Researcher: The target is a HIT domain-containing protein from Nocardia: MANELLVLRARVAELENVDGCPFCQRITEQAYEQRYSYEVVRFEPLRPVTPGHQLFVPTRHAEHPDAEAVRTASGYAVAYAETQGEPFNLITSAGAEATQTIDHIHIHYVPRRAGDGLALPWTGQQRTGEVQGPLPRERLHEIVAQDARAYRNEKRGRAE

The starting design is a 64-residue minibinder: NTVTLTYTPTKYKNYTEVELVLEQDIDDDDEDGRLTREQMKQILLDALREFLKGIPNHVAEIEV

Where do they meet?

Modeller: Mainly along the target's N-terminal strand, A2 to E14. The binder's second and third strands pair with it on either side, and the binder's helix covers target L6, L8 and A10. Binder V59 reaches a patch formed by target L15, R35, Y38 and T59. All the structures and binding effects here are computed predictions, not measurements.

Researcher: Is changing the binder by V18A+L35W expected to enhance or reduce affinity?

Modeller: It is expected to reduce it greatly. Binder A18 keeps the backbone hydrogen bond to target A10, but nearby binder Y15 and L20 lose their packing against target A13 and L8. Loop residue 35, which only grazes target E4 as leucine, finds no lasting contact as tryptophan. The smaller alanine may support its neighbours less well, though either change could be responsible.

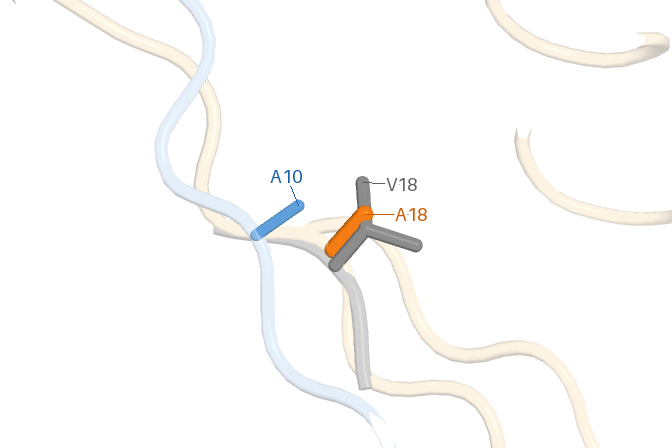
V18A beside target A10, with the old side chain gray, the new one orange and the target's residues blue. The close-ups each come from a single predicted structure, whose polar contacts are dashed; only those that persist from model to model count as bonds in the text.

Researcher: Would the L35Y+L45F mutant hurt the binder's grip?

Modeller: No, binding is predicted to hold steady. Binder Y35 only brushes target E4, and F45 in the helix rests against target L8, much as the leucines do. Both aromatic rings seem tolerated without benefit, so the starting sequence remains the working design.

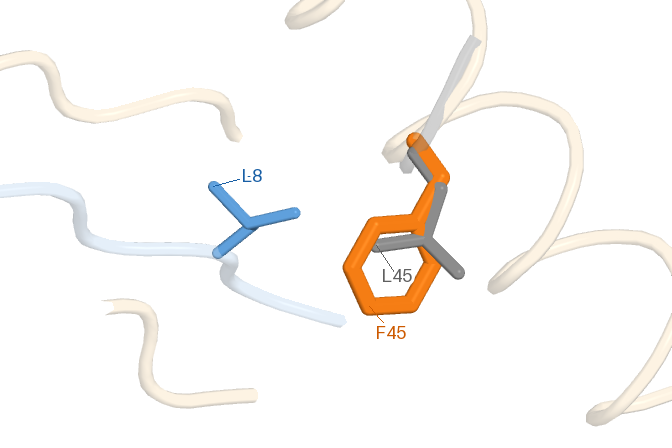
L45F beside target L8.

Researcher: Should I prioritize L22V+V59A when choosing which binders to make?

Modeller: Yes, predicted binding rises, and this becomes the working design. Binder V22 keeps its backbone bond to target L6 and now packs against that residue, as does binder R37. Binder A59 gives up target T59 but retains target L15, R35 and Y38. Binder V21 and L45 ease away from target L5 and L8. Valine generally suits strands, and alanine may fit its patch more comfortably, but their contributions cannot be separated.

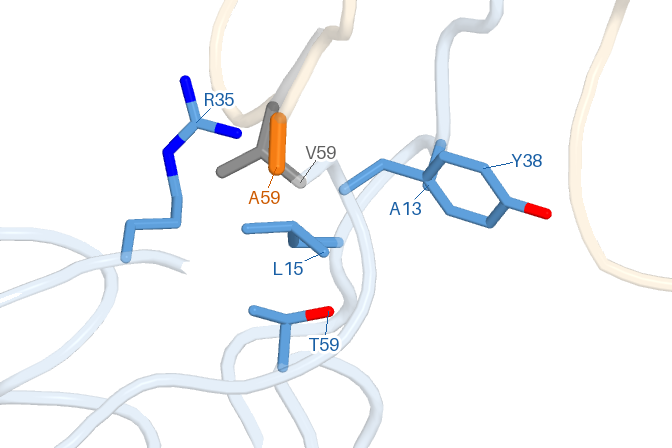
V59A among target A13, L15, R35, Y38 and T59.

Researcher: Is E23R+L48V expected to increase affinity?

Modeller: No, little difference is expected. Binder R23 still lies against target L5 but lacks the glutamate's hydrogen bond to target N3, and binder D25 loses its bond there too. In the helix, the shorter V48 reaches target L8 but no longer A10. Those contacts may be dispensable, or offset by binder M40 newly meeting target E4.

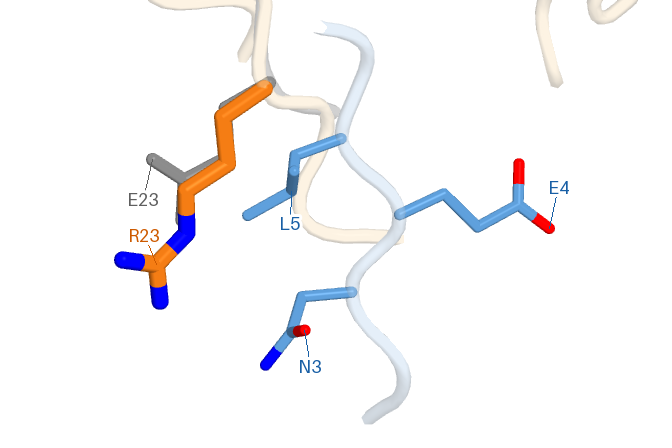
E23R beside target N3, E4 and L5.

Researcher: Would one anticipate T16Y+A59N binding less well than the working design?

Modeller: Yes, much weaker binding is anticipated. Both strand positions keep their backbone bonds, to target V12 and A13 respectively, and the tyrosine adds no contact. Binder N59 stays against target L15 but loses target R35 and Y38. A polar amide may sit poorly where a methyl group fits, although T16Y could share the cost.

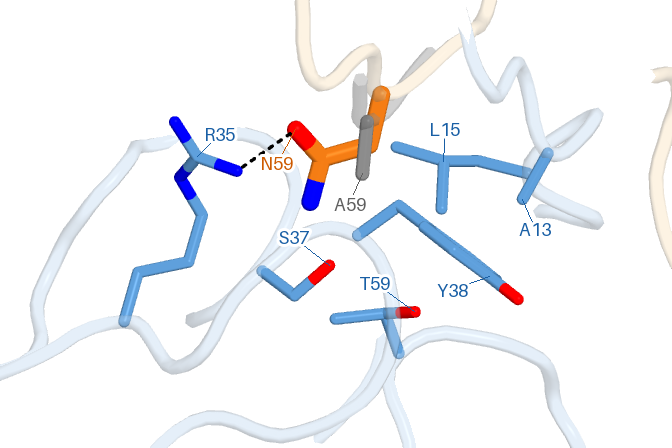
A59N among target A13, L15, R35, S37, Y38 and T59.

Researcher: Does I26T+A60S show enhanced affinity over the working design?

Modeller: No, its predicted affinity is comparable. Binder T26 remains paired with the backbone of target A2, without the isoleucine's packing against target A2 and E4. Binder S60 behaves like alanine, touching target V12 and bonding through its backbone to target R35. Small polar side chains appear acceptable in both places.

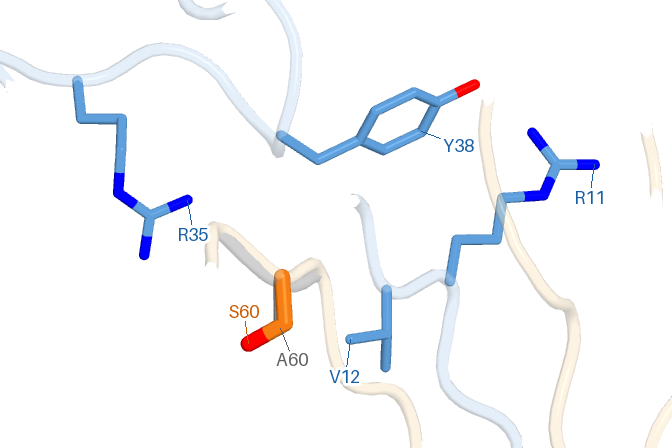
A60S near target R11, V12, R35 and Y38.

Researcher: Is E19A+A59G expected to be affinity-enhancing or affinity-reducing?

Modeller: It is expected to be strongly reducing. Binder A19 loses the glutamate's salt bridge to target R9 and its contact with target V7. Binder G59 keeps only the backbone bond to target A13, having no side chain to offer target L15, R35 and Y38. Glycine also makes strands more flexible, so both changes plausibly contribute.

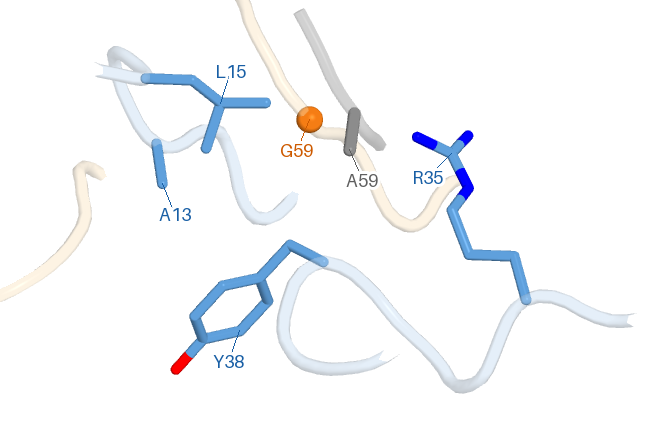
A59G among target A13, L15, R35 and Y38.

Researcher: Would M40H+I62L loosen the binder's hold on the target?

Modeller: Yes, it is predicted to weaken binding sharply. Binder M40 in the helix covers target L5 and L6, whereas histidine merely skims target E4. In the third strand, L62 loses the isoleucine's contact with target L8. New contacts form elsewhere, including binder L45 with target L8, but apparently cannot replace the original fit around these leucines.

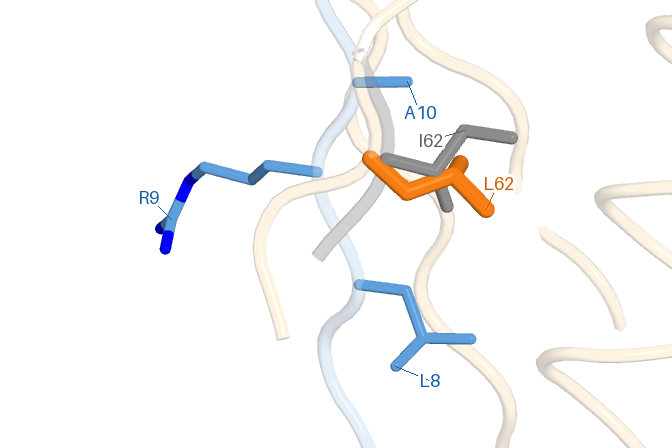
I62L beside target L8, R9 and A10.

Researcher: Does R37Q+M40F deserve priority?

Modeller: Not particularly, since predicted binding is about the same. Binder Q37 largely withdraws from target L6, while F40 keeps the methionine's contacts with target L5 and L6 and adds target E4. Set beside the histidine mutant, this suggests that binder position 40 needs a hydrophobic side chain but accepts different shapes.

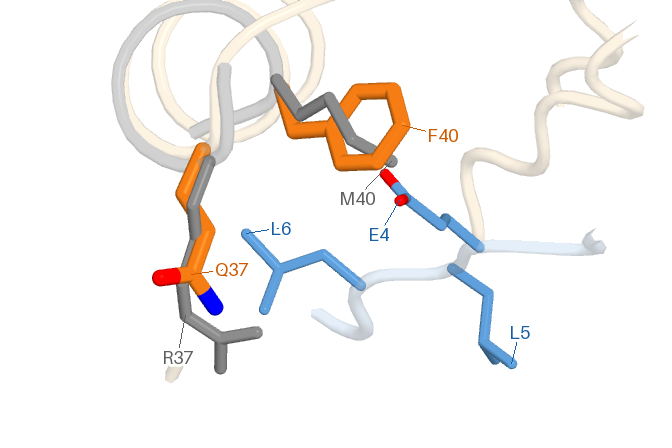
R37Q+M40F beside target E4, L5 and L6.

Researcher: Is V18Y+D28E expected to raise affinity?

Modeller: No, a large decrease is expected. In the working design, binder V18 pairs with target A10, and D28 in a binder loop hydrogen-bonds to the backbone of target M1. The mutant cannot be placed reliably on the target, so its contacts offer no explanation. Tyrosine may be too bulky at position 18, but that is conjecture.

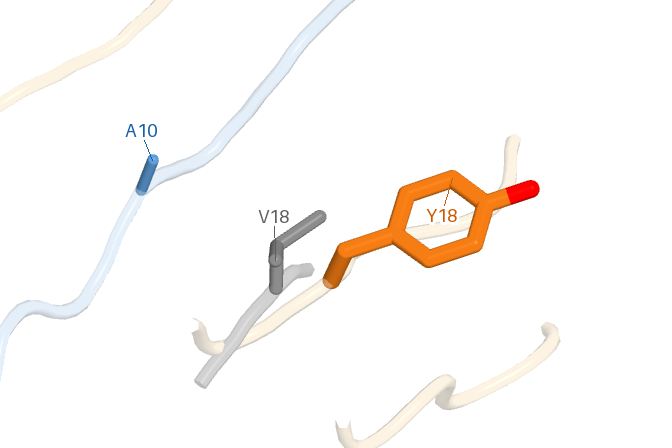
V18Y beside target A10, with the mutant laid onto the earlier design's pose.

Researcher: Would you anticipate weaker binding from L44W+F51I?

Modeller: Yes, far weaker binding is predicted. Binder L44 in the helix spans target L6, V7 and L8, but tryptophan reaches only the first. Binder I51 loses the phenylalanine's contact with target V12, and binder V22 comes off target L6. A new salt bridge from binder R37 to target E4 does not rescue it. The helix probably needs matching shapes as well as hydrophobicity.

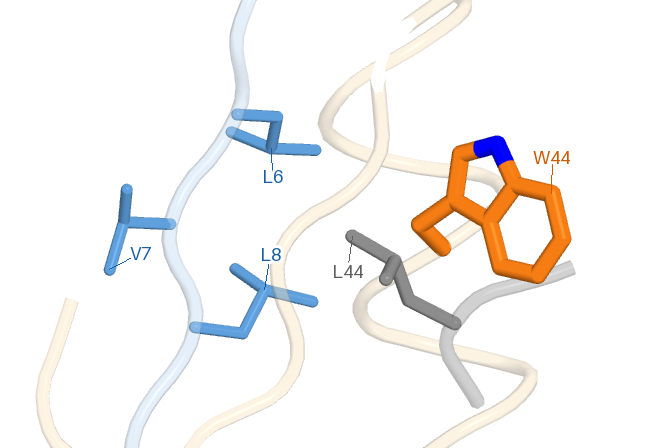
L44W beside target L6, V7 and L8.

Researcher: Does I55V+A59S improve on the working design's affinity?

Modeller: No, the computed affinity is diminished. Binder V55 maintains the loop's contact with target E14. Binder S59 keeps target L15 and Y38, trades target R35 for T59, and adds a hydrogen bond to the backbone of target Y38. That bond may not repay the cost of taking a hydroxyl out of water, though the smaller valine could also matter.

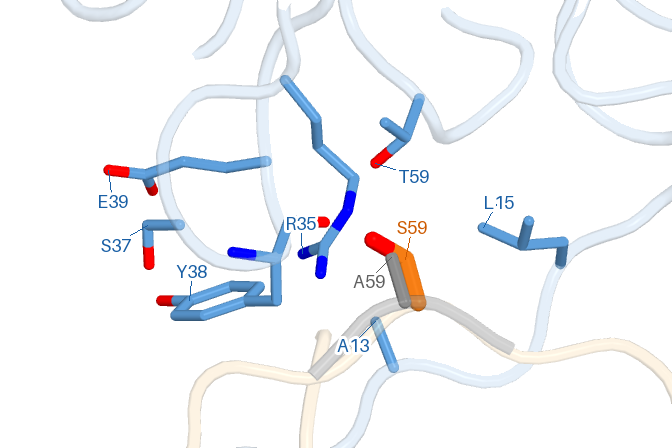
A59S among target A13, L15, R35, S37, Y38, E39 and T59.

Researcher: Should A59G+A60D enhance affinity or reduce it?

Modeller: A large reduction is expected. Binder G59 again loses the packing against target L15, R35 and Y38. Binder D60 still touches target V12, but its backbone bond to target R35 disappears, and no salt bridge forms despite the opposite charges. Together, the changes seem to loosen the third strand from this patch.

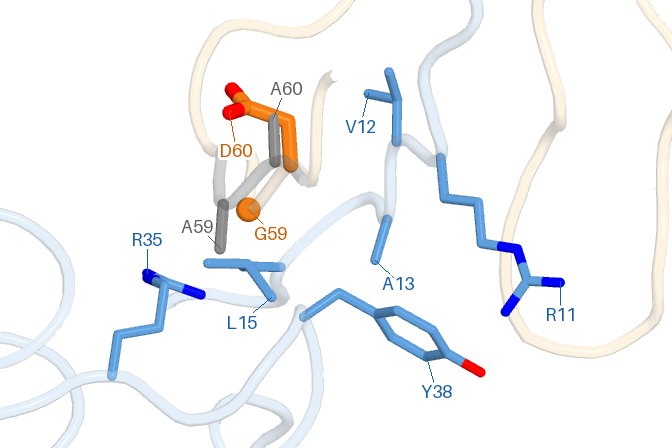
A59G+A60D among target R11, V12, A13, L15, R35 and Y38.

Researcher: Would Y15Q+R37N hurt the binder's grip?

Modeller: Yes, predicted binding drops steeply. The changes remove a loop tyrosine that lies against target R11, A13 and Y38, and a helix arginine that rests on target L6. No dependable arrangement of the complex emerges, so the new contacts are unknown. Since glutamine is tolerated at binder position 37, losing the broad aromatic ring is the likelier cause, though asparagine may behave differently.

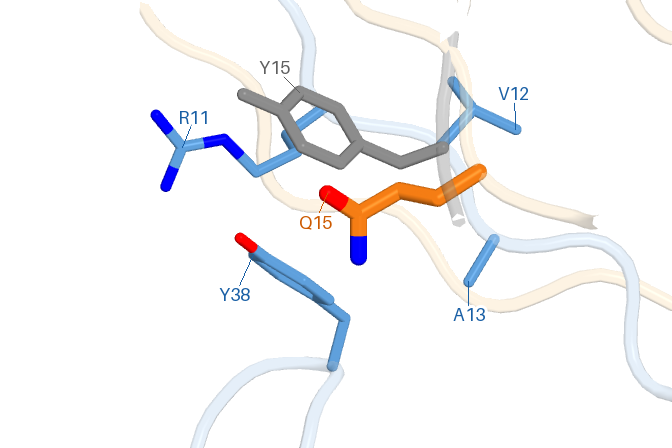
Y15Q near target R11, V12, A13 and Y38.

Researcher: Should I put L20I+I26D ahead of the working design?

Modeller: There is no particular reason to, as modelled binding is essentially unchanged. Binder I20 preserves both the backbone bond and the packing with target L8. Binder D26 leaves target A2 and E4 for M1, while binder D25 and D28 lose their hydrogen bonds to target N3 and M1. The tip of the target's strand appears to contribute little.

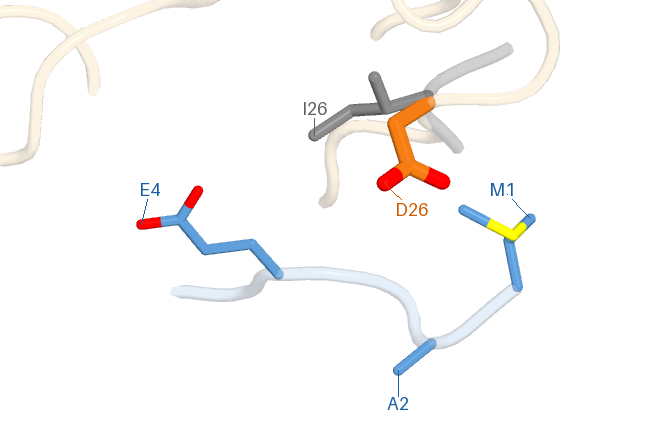
I26D beside target M1, A2 and E4.

Researcher: Is N14H+L45N expected to increase affinity?

Modeller: Yes, an increase is expected, and both changes join the working design. Binder H14 lies against target R60 just as the loop's asparagine does, and helix position 45 hardly reaches target L8 before or after. Binder K41 gains contact with target L6, but that also happens in mutants that do not improve. The contacts leave this gain unexplained.

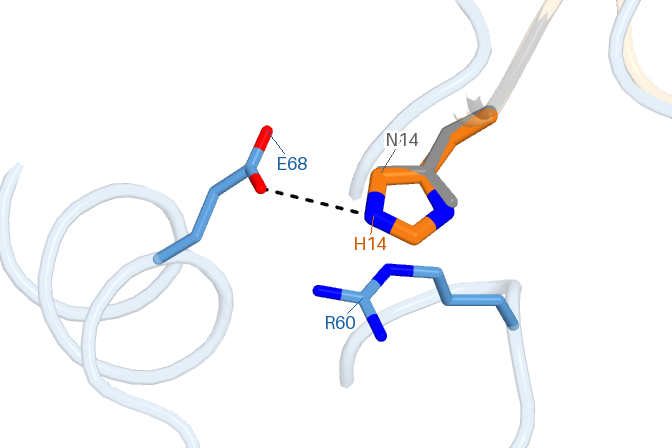
N14H near target R60 and E68.

Researcher: Would one anticipate D28L+H58V binding less well than this working design?

Modeller: Yes, much poorer binding is anticipated. Binder L28 cannot make the aspartate's hydrogen bond to the backbone of target M1. Binder V58 still meets target V12, but binder A59 loses target R35 and binder V64 loses target L6. Because the bond to target M1 disappears harmlessly with L20I+I26D, a disturbed third strand is a plausible cause, though an exposed leucine in the loop might also hurt.

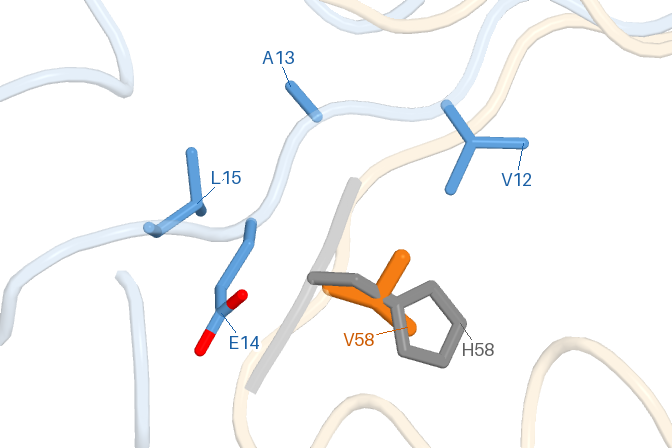
H58V beside target V12, A13, E14 and L15.

Researcher: Which design comes out best overall?

Modeller: The one carrying N14H+L22V+L45N+V59A. It is predicted to bind far better than the starting design, with a confidently modelled interface. Its sequence is: NTVTLTYTPTKYKHYTEVELVVEQDIDDDDEDGRLTREQMKQILNDALREFLKGIPNHAAEIEV

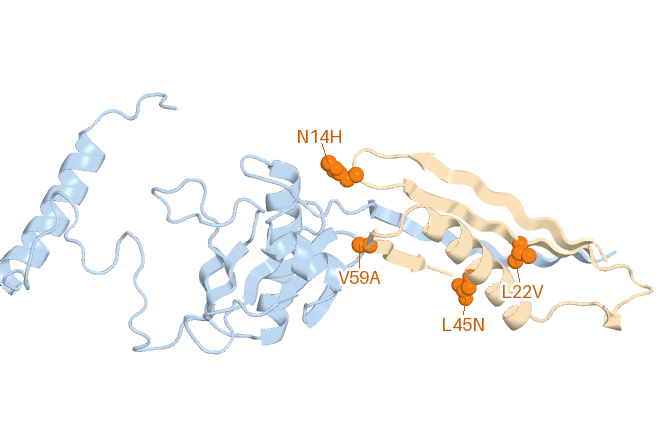
The final complex, with the target pale blue, the binder pale orange and side chains that differ from the start as orange spheres.

Researcher: What does this target want from a binder?

Modeller: The predictions favor backbone pairing along both edges of its N-terminal strand, with fitted hydrophobic cover over target L6, L8 and V12. On the binder, that means leucine or isoleucine at 20, valine at 22, methionine or phenylalanine at 40, and retaining L44, F51 and I62. They also favor a small nonpolar alanine at binder position 59, aromatic Y15, V18 and H58, and acidic E19 facing target R9. Binder H14 and N45 are favored as a pair, while positions 23 and 26 look permissive.

They disfavor glycine or polar side chains at binder position 59, shrinking or greatly enlarging 18, histidine at 40 and tryptophan at 44. Every mutant carries two changes, so each preference at a single position remains an inference.